# Recognition of a helix and loop site on a Stenotrophomonas protein

A site built from short stretches of helix and loop poses a mixed chemical problem. A partner must cover nonpolar side chains while compensating backbone groups and charges for the water they lose. The site studied here belonged to a Novel toxin 15 domain-containing protein from Stenotrophomonas, and the sequence used may represent a single domain.

Target: MHCTRLCFSTQKLPPSKHAELDRQLAGQQQGLNALTVQEYLSARSGFDPAGRDPNVARRARASWRDKLTRERNQSLREAGCDATVAQDRAEAYASRKMRGLHALHNPDRIAGGHDVISDFGDGQVNSTIGRQWNVARRGELSRVQQLDSAARCVPEHIRAHIRMNGLLTRDA

Starting minibinder, 63 residues: MLTAEEFLDALREMLRRQEAAGAPPAFFWVDYPDPDGRTRLRLRPYRNADGELEPSLAPPRPR

A model of the two together, with the target as the first chain:
Amino acid sequence: MHCTRLCFSTQKLPPSKHAELDRQLAGQQQGLNALTVQEYLSARSGFDPAGRDPNVARRARASWRDKLTRERNQSLREAGCDATVAQDRAEAYASRKMRGLHALHNPDRIAGGHDVISDFGDGQVNSTIGRQWNVARRGELSRVQQLDSAARCVPEHIRAHIRMNGLLTRDA
Amino acid sequence: MLTAEEFLDALREMLRRQEAAGAPPAFFWVDYPDPDGRTRLRLRPYRNADGELEPSLAPPRPR
């Protein structure tokens, strides 16, 4: 078996959230594979668990809420709602929606991600992915250690020319 | 500045390290260093007549 597939357990996640898990894993895979090996290894070596800037998340939330408001307003107005009422209802809708959404990094910062919010999604799913990145199974490297090992196969002088290639899936 | 030969030699070494580690060839996208910039290519390794992995670079599908 010569697979770079990283499988994430669903044991503590209800089946109703498996589609959201697939969506978040695809986002993290896309973000990881946009990194060069050099960028990945630099982020890994400089990773600080406490290094998140809360203002980055705060600004991203405000921007996302405004986007939801505009989209809902447009939908309500297309359905015939009065412009003033549509705006008020859209704002209330966006505020309620945001209470259920958490800021996402793609990939998670422990796996090479920058402190940039790229998406919003289910918090339980986000936590489920996040805590599995550096869990070592018996006799095996952790998921992030497997990426580190693959990245270190690249000769140092070409690392800026080679991109990461992870495949992130859930277990069956 | 890396020449084409130097870059391909480095890719060959990468494939050798991956095989020695028991990993399949894993890196698909390569930013090839052209004189005028960088060209994104797909790494498509193949086995030569002696069974050794060799690098092969192909253009990206969308262009």
């Amino acid at each position: 078996m010569h697979c770079t597939r990283l499988c994430f357990s669903t044991q503590k996640l209800p089946p109703s959230k498996h589609a959201e898990l697939d969506r978040q894993l695809a986002g993290q895979q896309q973000g990881l594979n946009a990194l060069t090996v050099q960028e990945y290894l630099s982020a890994r070596s400089g990773f600080d668990p406490a290094g998140r800037d809360p203002n980055v998340a705060r600004r991203a939330r405000a921007s996302w809420r405004d986007k939801l408001t505009r989209e809902r307003n447009q939908s309500l107005r297309e359905a015939g709602c009065d412009a003033t009422v549509a705006q008020d209802r859209a704002e209330a809708y966006a505020s309620r929606k945001m209470r259920g959404l958490h800021a996402l990094h793609n990939p998670d910062r422990i796996a090479g991600g920058h402190d940039v919010i790229s998406d919003f999604g289910d918090g339980q799913v986000n936590s489920t992915i996040g805590r599995q990145w550096n869990v070592a199974r018996r006799g095996e490297l952790s998921r992030v250690q497997q990426l580190d090992s693959a990245a270190r196969c690249v000769p140092e002088h070409i690392r800026a020319h080679i991109r990461m290639n992870g495949l992130l899936t859930r277990d069956a | 500045m890396l020449t084409a030969e130097e870059f391909l030699d480095a890719l060959r070494e990468m494939l050798r390290r991956q095989e020695a580690a028991g990993a399949p060839p894993a890196f698909f996208w390569v930013d090839y260093p052209d004189p005028d910039g960088r060209t994104r290519l797909r790494l498509r390794p193949y086995r030569n007549a002696d069974g050794e992995l060799e690098p092969s670079l192909a253009p990206p599908r969308p262009r």

All structures were computed, as was every verdict on binding; nothing was measured. Each round made replacements in the template, the best binder found up to that point.

## The binder's helix, loop and strands

In the starting model, the binder's first helix lay against the target between Cys153 and His161. A binder loop led into a strand that paired with the backbone of target His161 and Arg163, and a second strand reached target Ala160 and Arg163.

Round 1 put methionine in place of Arg17, a helix residue touching target Cys153 and Pro155, and tyrosine in place of Arg40, which lay on the second strand against the like charge of target Arg163. With these engineered in, the target was predicted to find the binder a far looser partner. No reliable complex emerged, so the cause remained unclear.

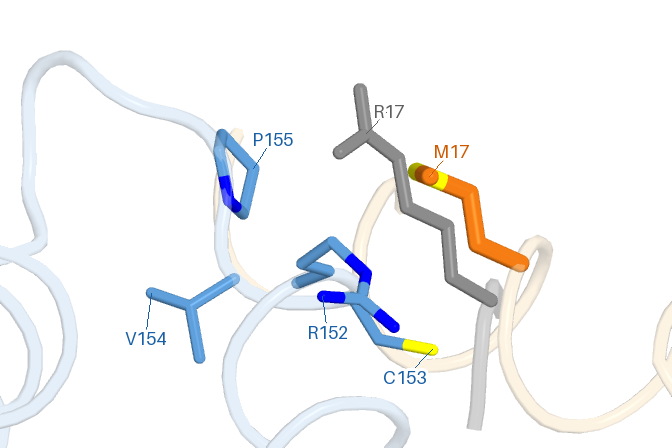
Methionine in place of Arg17 near target Arg152, Cys153, Val154 and Pro155, with the old side chain gray, the new one orange and target residues blue. The close-ups each come from a single predicted structure, whose polar contacts are dashed; a bond that most other predictions lack is treated as absent in the text.

Round 2 put glutamine in place of Trp29, whose backbone in the first strand was hydrogen-bonded to that of target Arg163. Once it was introduced, the modelled interaction persisted essentially unaltered. The bond survived, suggesting that the indole ring had added little. The template was kept.

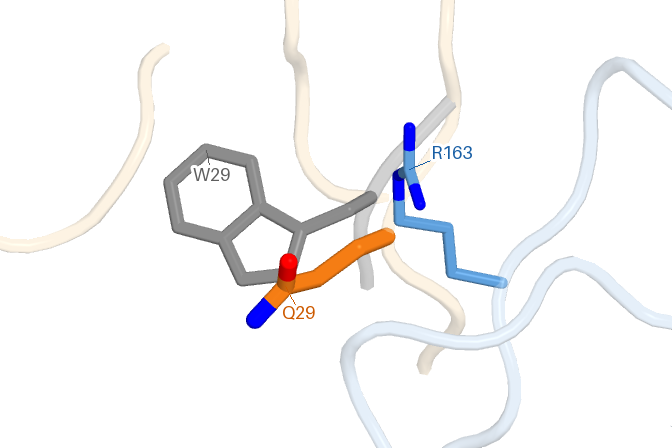
Glutamine in place of Trp29, with target Arg163.

Round 3 altered the loop, with isoleucine in place of Gly22, which had no lasting target contact, and phenylalanine in place of Pro24, which rested on target His2. For this variant, predicted binding deteriorated. Neither new side chain settled on the target. Glycine and proline have unusual backbone preferences and may have helped shape the loop.

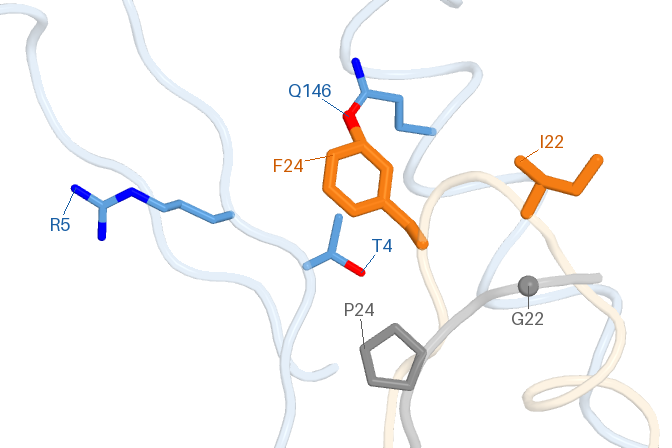
Isoleucine in place of Gly22 and phenylalanine in place of Pro24, with target Thr4, Arg5 and Gln146 and the old binder overlaid on the new pose.

Round 4 combined leucine in place of Gln18, a helix residue touching target Cys153, with glutamine in place of Trp29, the backbone partner of target Arg163. Computed binding with this pair improved, and the variant became the template. Leu18 reached target Ala150 as well as Cys153, while Gln29 kept its backbone bond and met target Asn165. Since Gln29 alone had been neutral, leucine was the likelier cause, plausibly because it suited this nonpolar patch better than an amide did.

The neighbouring residues also sat differently in this template. Binder Ala23 met target Ala150, and binder Phe28 occupied a hydrophobic patch first held by binder Phe27.

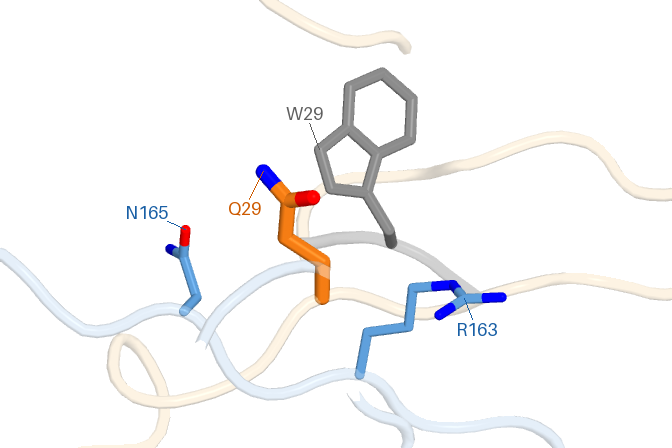
Glutamine in place of Trp29, with target Arg163 and Asn165.

Round 5 put isoleucine in place of both Leu11, which grazed target Ile158 and Ile162, and Arg17, which touched target Cys153. These helix replacements were predicted to impair binding. Ile11 still grazed target Ile158 and Ile17 still met Cys153, so the contacts explained little. Two β-branched residues may have made the helix less favorable.

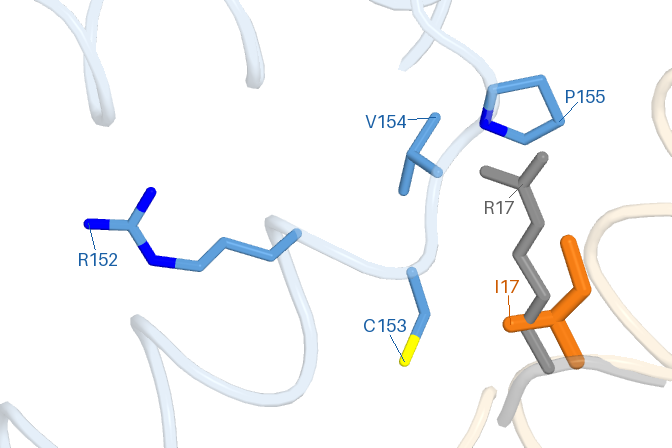
Isoleucine in place of Arg17, with target Arg152, Cys153, Val154 and Pro155.

## The junction of loop and strand, and its surroundings

Round 6 put tyrosine in place of Phe27, a loop residue that lay against target Thr4, Leu147 and Ala150 and paired with the backbone of target Asn165. The target was predicted to find this binder an essentially unchanged partner. Tyrosine preserved those contacts, so its hydroxyl seemed tolerated without benefit. The template was kept.

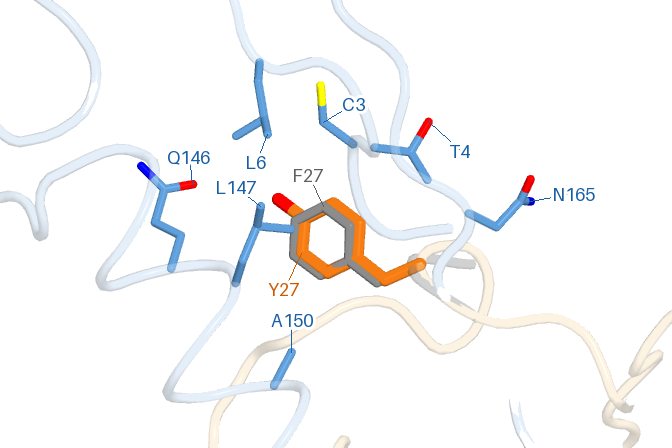
Tyrosine in place of Phe27, with target Cys3, Thr4, Leu6, Gln146, Leu147, Ala150 and Asn165.

Round 7 put glutamate in place of Phe28, the first-strand residue covering target Val37, Ala150, Ala151, Val154, Ile162 and Met164. Once it was introduced, the computed interaction weakened greatly, and the binder could not be placed with confidence. A carboxylate was presumably too costly to strip of water on so nonpolar a surface.

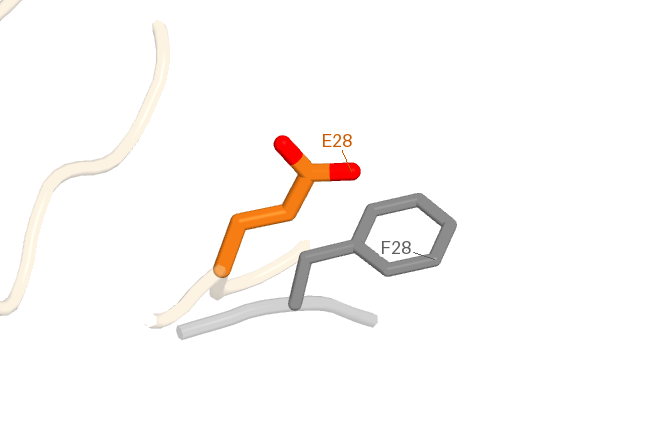
Glutamate in place of Phe28, with the old binder overlaid on the new pose.

Round 8 put phenylalanine in place of Leu18, which touched target Ala150 and Cys153, and leucine in place of Phe28 on the hydrophobic patch. For this variant, modelled binding deteriorated. Phe18 met target Met1, His2 and Cys153 but not Ala150, and Leu28 touched only target Met1. Hydrophobicity apparently did not suffice without the matching shape, though either replacement could have been responsible.

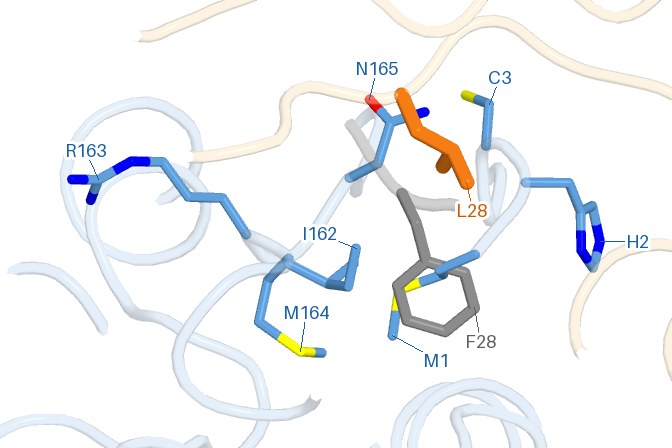
Leucine in place of Phe28, with target Met1 to Cys3 and Ile162 to Asn165.

Round 9 put proline in place of Arg17, beside target Cys153, and leucine in place of Arg38, which hydrogen-bonded from the second strand to the backbone of target Ala160. Predicted binding with these replacements worsened sharply. The binder shifted, Pro17 made no lasting contact, and Leu38 only brushed target His161. Proline may have distorted the helix, and the leucine side chain could not supply the hydrogen bond.

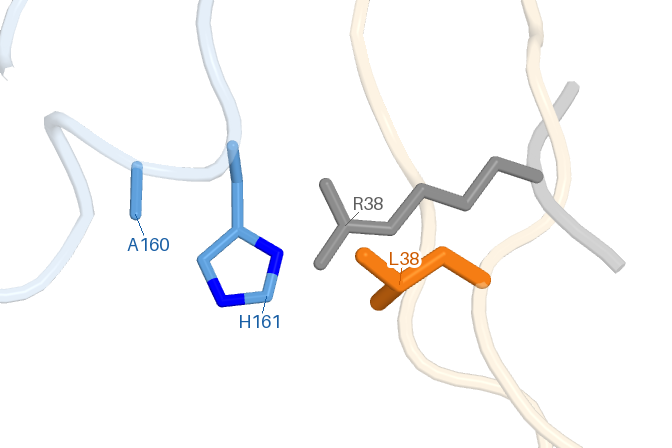
Leucine in place of Arg38, with target Ala160 and His161.

## The paired strand and its flanks

Round 10 put valine in place of Leu18, on target Ala150 and Cys153, and tryptophan in place of Asp31. This first-strand aspartate paired with the backbone of target His161 and formed a salt bridge with target Arg163. The replacements were predicted to impair binding. Val18 no longer reached target Ala150, while Trp31 kept the backbone bond and leaned on Arg163 without a balancing charge. Either loss could have mattered.

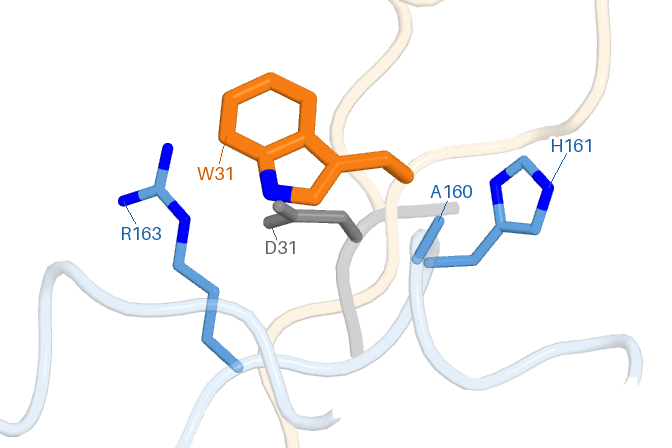
Tryptophan in place of Asp31, with target Ala160, His161 and Arg163.

Round 11 put serine in place of Phe28, on the hydrophobic patch, and glutamine in place of Asp31, the partner of target His161 and Arg163. With both engineered in, the target was expected to find the binder a much looser partner. The binder moved, and neither new residue held a contact, plausibly because nonpolar cover and charge pairing had been removed together.

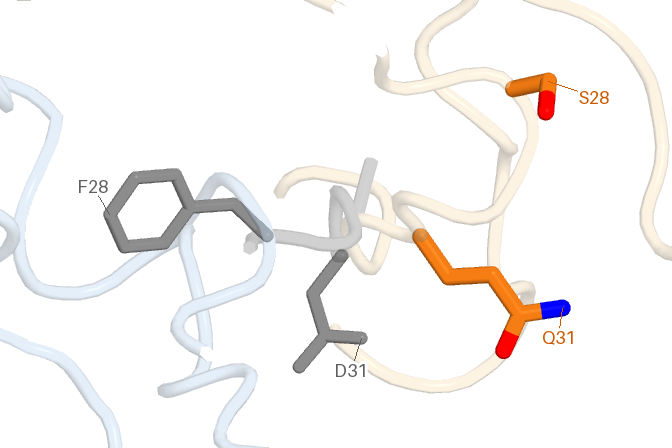
Serine in place of Phe28 and glutamine in place of Asp31, with the old binder overlaid on the new pose.

Round 12 put lysine in place of Phe27, which touched target Thr4, Leu147, Ala150 and Asn165, and isoleucine in place of Phe28 on the hydrophobic patch. Once they were introduced, the modelled interaction weakened. Lys27 had only a backbone hydrogen bond to target Asn165, and Ile28 had no stable contact. As in round 8, an aliphatic side chain seemed a poor substitute for the ring at position 28.

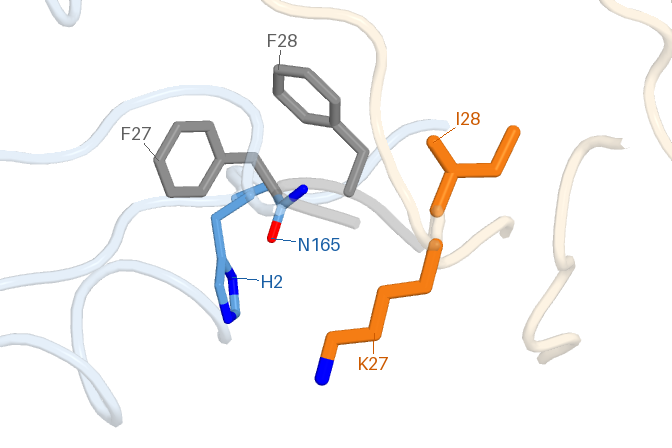
Lysine in place of Phe27 and isoleucine in place of Phe28, with target His2 and Asn165 and the old binder overlaid on the new pose.

Round 13 put tyrosine in place of Val30, a strand residue resting on target Ile162, and glutamate in place of Asp31, beside target His161 and Arg163. For this variant, computed binding deteriorated. The Ile162 contact, backbone pairing and salt bridge all survived, but binder Pro33 left target His161 and binder Arg38 lost its bond to target Ala160. The larger side chains may have disturbed the fit nearby.

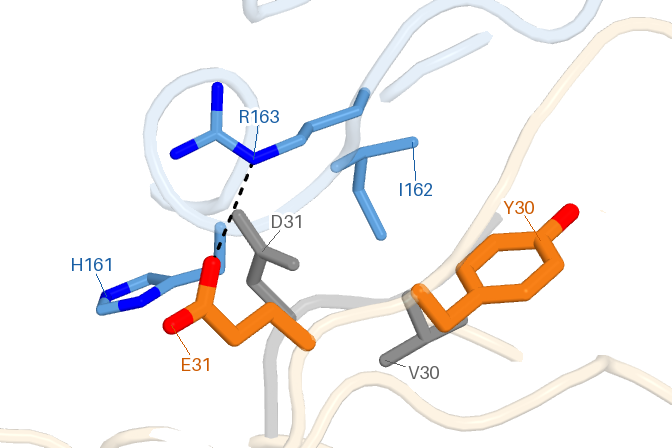
Tyrosine in place of Val30 and glutamate in place of Asp31, with target His161, Ile162 and Arg163.

Round 14 put proline in place of Phe7, a helix residue lying on target Ile158 and His161, and isoleucine in place of Ala23, a loop residue touching target Ala150. Predicted binding with this pair worsened greatly. Ile23 still met target Ala150, although binder Leu18 no longer did, and Pro7 held no contact. Loss of the ring, strain in the helix and crowding at Ala150 were all possible causes.

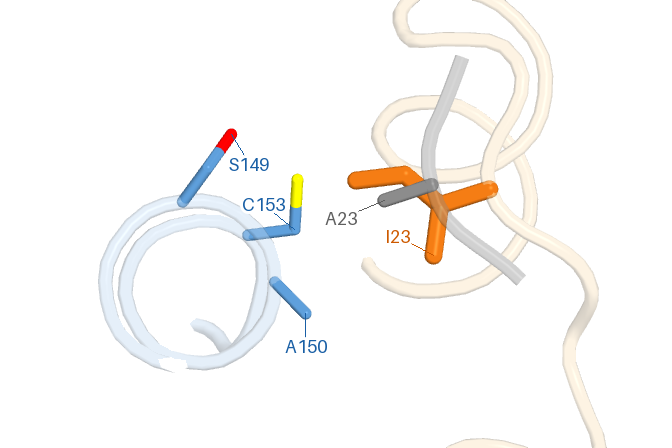
Isoleucine in place of Ala23, with target Ser149, Ala150 and Cys153.

Round 15 put serine in place of Phe27, removing the ring that lay against target Thr4, Leu147 and Ala150. The replacement was predicted to improve binding, and it joined Leu18 and Gln29 in the template. Ser27 paired with the backbone of target Met1 and made a backbone hydrogen bond to target Asn165. Binder Met14, Leu18 and Ala26 gained contacts with target Ile162, Cys3 and His2, respectively, while binder Ala23 left target Ala150 and binder Phe28 left target Val37. A ring at position 27 thus appeared dispensable, and a small residue may have let the loop settle against the target's amino terminus.

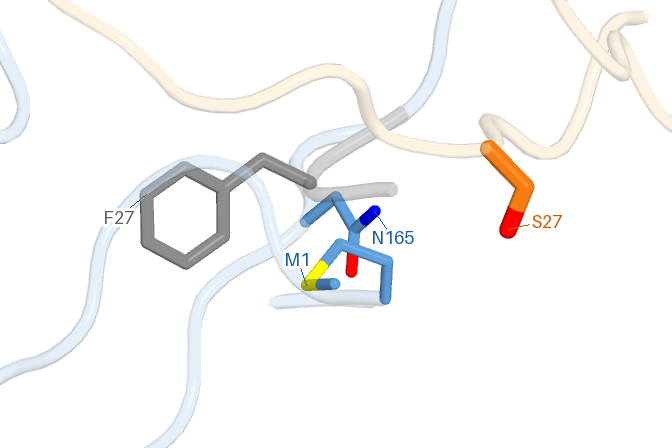
Serine in place of Phe27, with target Met1 and Asn165 and the old binder overlaid on the new pose.

## Around target His161 and Arg163

Round 16 put serine in place of Phe7, on target Ile158 and His161, and tryptophan in place of Asp31, the charge partner of target Arg163. The target was predicted to find this binder a far looser partner. No dependable arrangement was obtained, so lost packing and lost charge pairing could only be suspected.

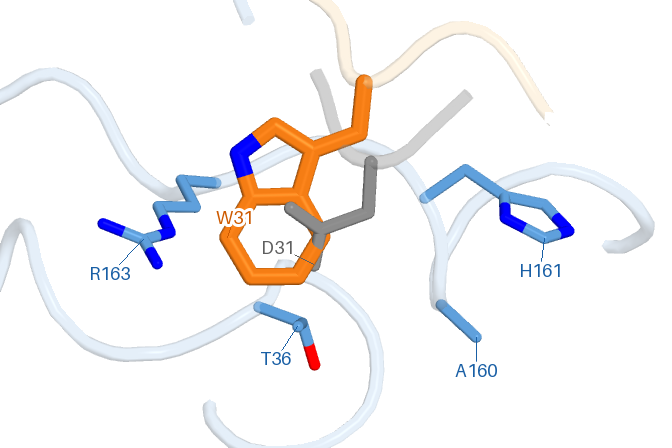
Tryptophan in place of Asp31, with target Thr36, Ala160, His161 and Arg163.

Round 17 put glycine in place of Met14, which reached from the helix to target Val154, Pro155 and Ile162, and arginine in place of Asp31, opposite target Arg163. Once they were introduced, the computed interaction weakened severely. Gly14 merely skimmed target Cys153 and Pro155, and Arg31 kept its backbone bond but brought a positive charge close to Arg163. Lost packing and repulsion may both have contributed.

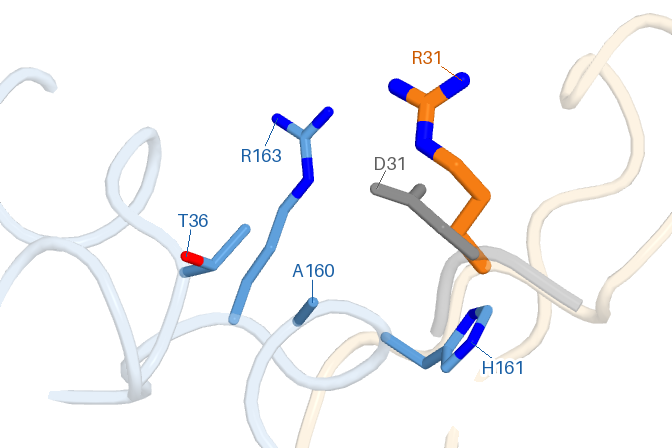
Arginine in place of Asp31, with target Thr36, Ala160, His161 and Arg163.

Round 18 put threonine in place of Phe7, on target Ile158 and His161, and lysine in place of Asp31, opposite target Arg163. For this variant, predicted binding deteriorated steeply. Thr7 made no lasting contact, and Lys31 lay against the like charge of Arg163, again suggesting a combined cost in packing and electrostatics.

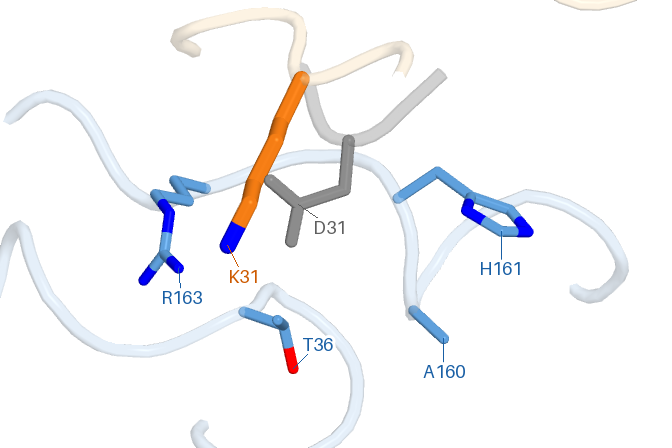
Lysine in place of Asp31, with target Thr36, Ala160, His161 and Arg163.

Round 19 put glycine in place of Asp31, deleting the side chain that touched target His161 and bridged to target Arg163. Modelled binding with glycine worsened greatly. Backbone pairing with His161 remained, but the packing and salt bridge disappeared. This lone replacement pointed to the value of the aspartate side chain, although glycine may also have loosened the strand.

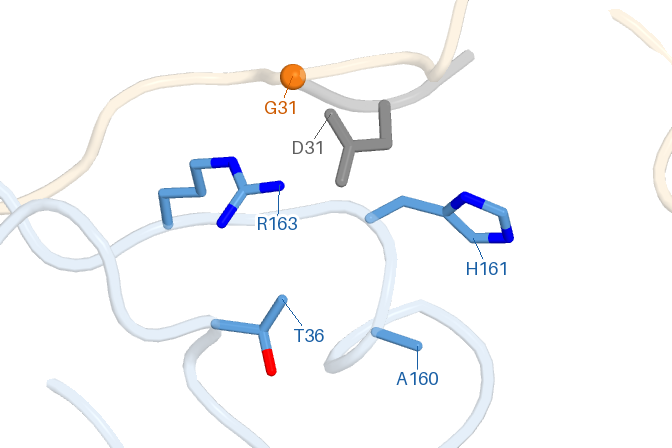
Glycine in place of Asp31, with target Thr36, Ala160, His161 and Arg163.

## The interface as a whole

The best design was the template from round 15, with leucine in place of Gln18, serine in place of Phe27 and glutamine in place of Trp29. Its interface was modelled with confidence, and its predicted binding was far better than that of the starting binder.

Final design: MLTAEEFLDALREMLRRLEAAGAPPASFQVDYPDPDGRTRLRLRPYRNADGELEPSLAPPRPR

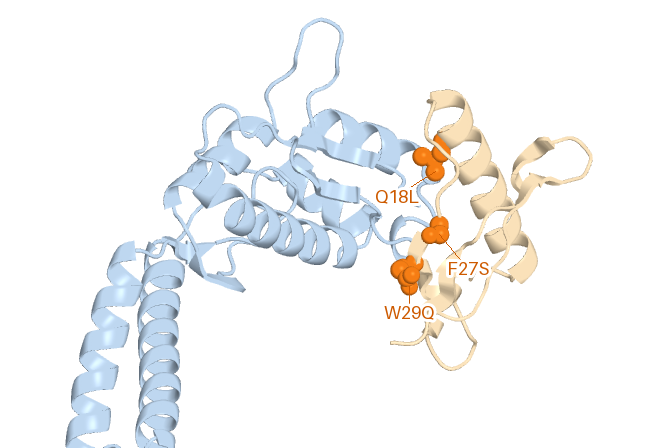
The whole final complex, with the target pale blue, the binder pale orange and the side chains that differ from the start as orange spheres.

The predictions favored a nonpolar helix face beside a paired strand. On the binder's helix, this meant an aromatic residue at position 7 for target Ile158 and His161, a long nonpolar one at 14 for target Val154, Pro155 and Ile162, and leucine at 18 for target Cys3, Ala150 and Cys153. Arginine was best retained at binder positions 17 and 38, and valine at 30. All these preferences rested on paired replacements.

Single replacements gave firmer evidence. In the binder's loop and first strand, the predictions favored a small serine at 27, phenylalanine at 28 (finally lying on target Cys3, Ile162 and Asn165) and aspartate at 31, opposite target Arg163. Position 29 bonded through its backbone and accepted either side chain tried. The predictions disfavored designs with proline, glycine or added β-branching in the helix, a polar or aliphatic residue at 28, or a neutral or positive residue at 31.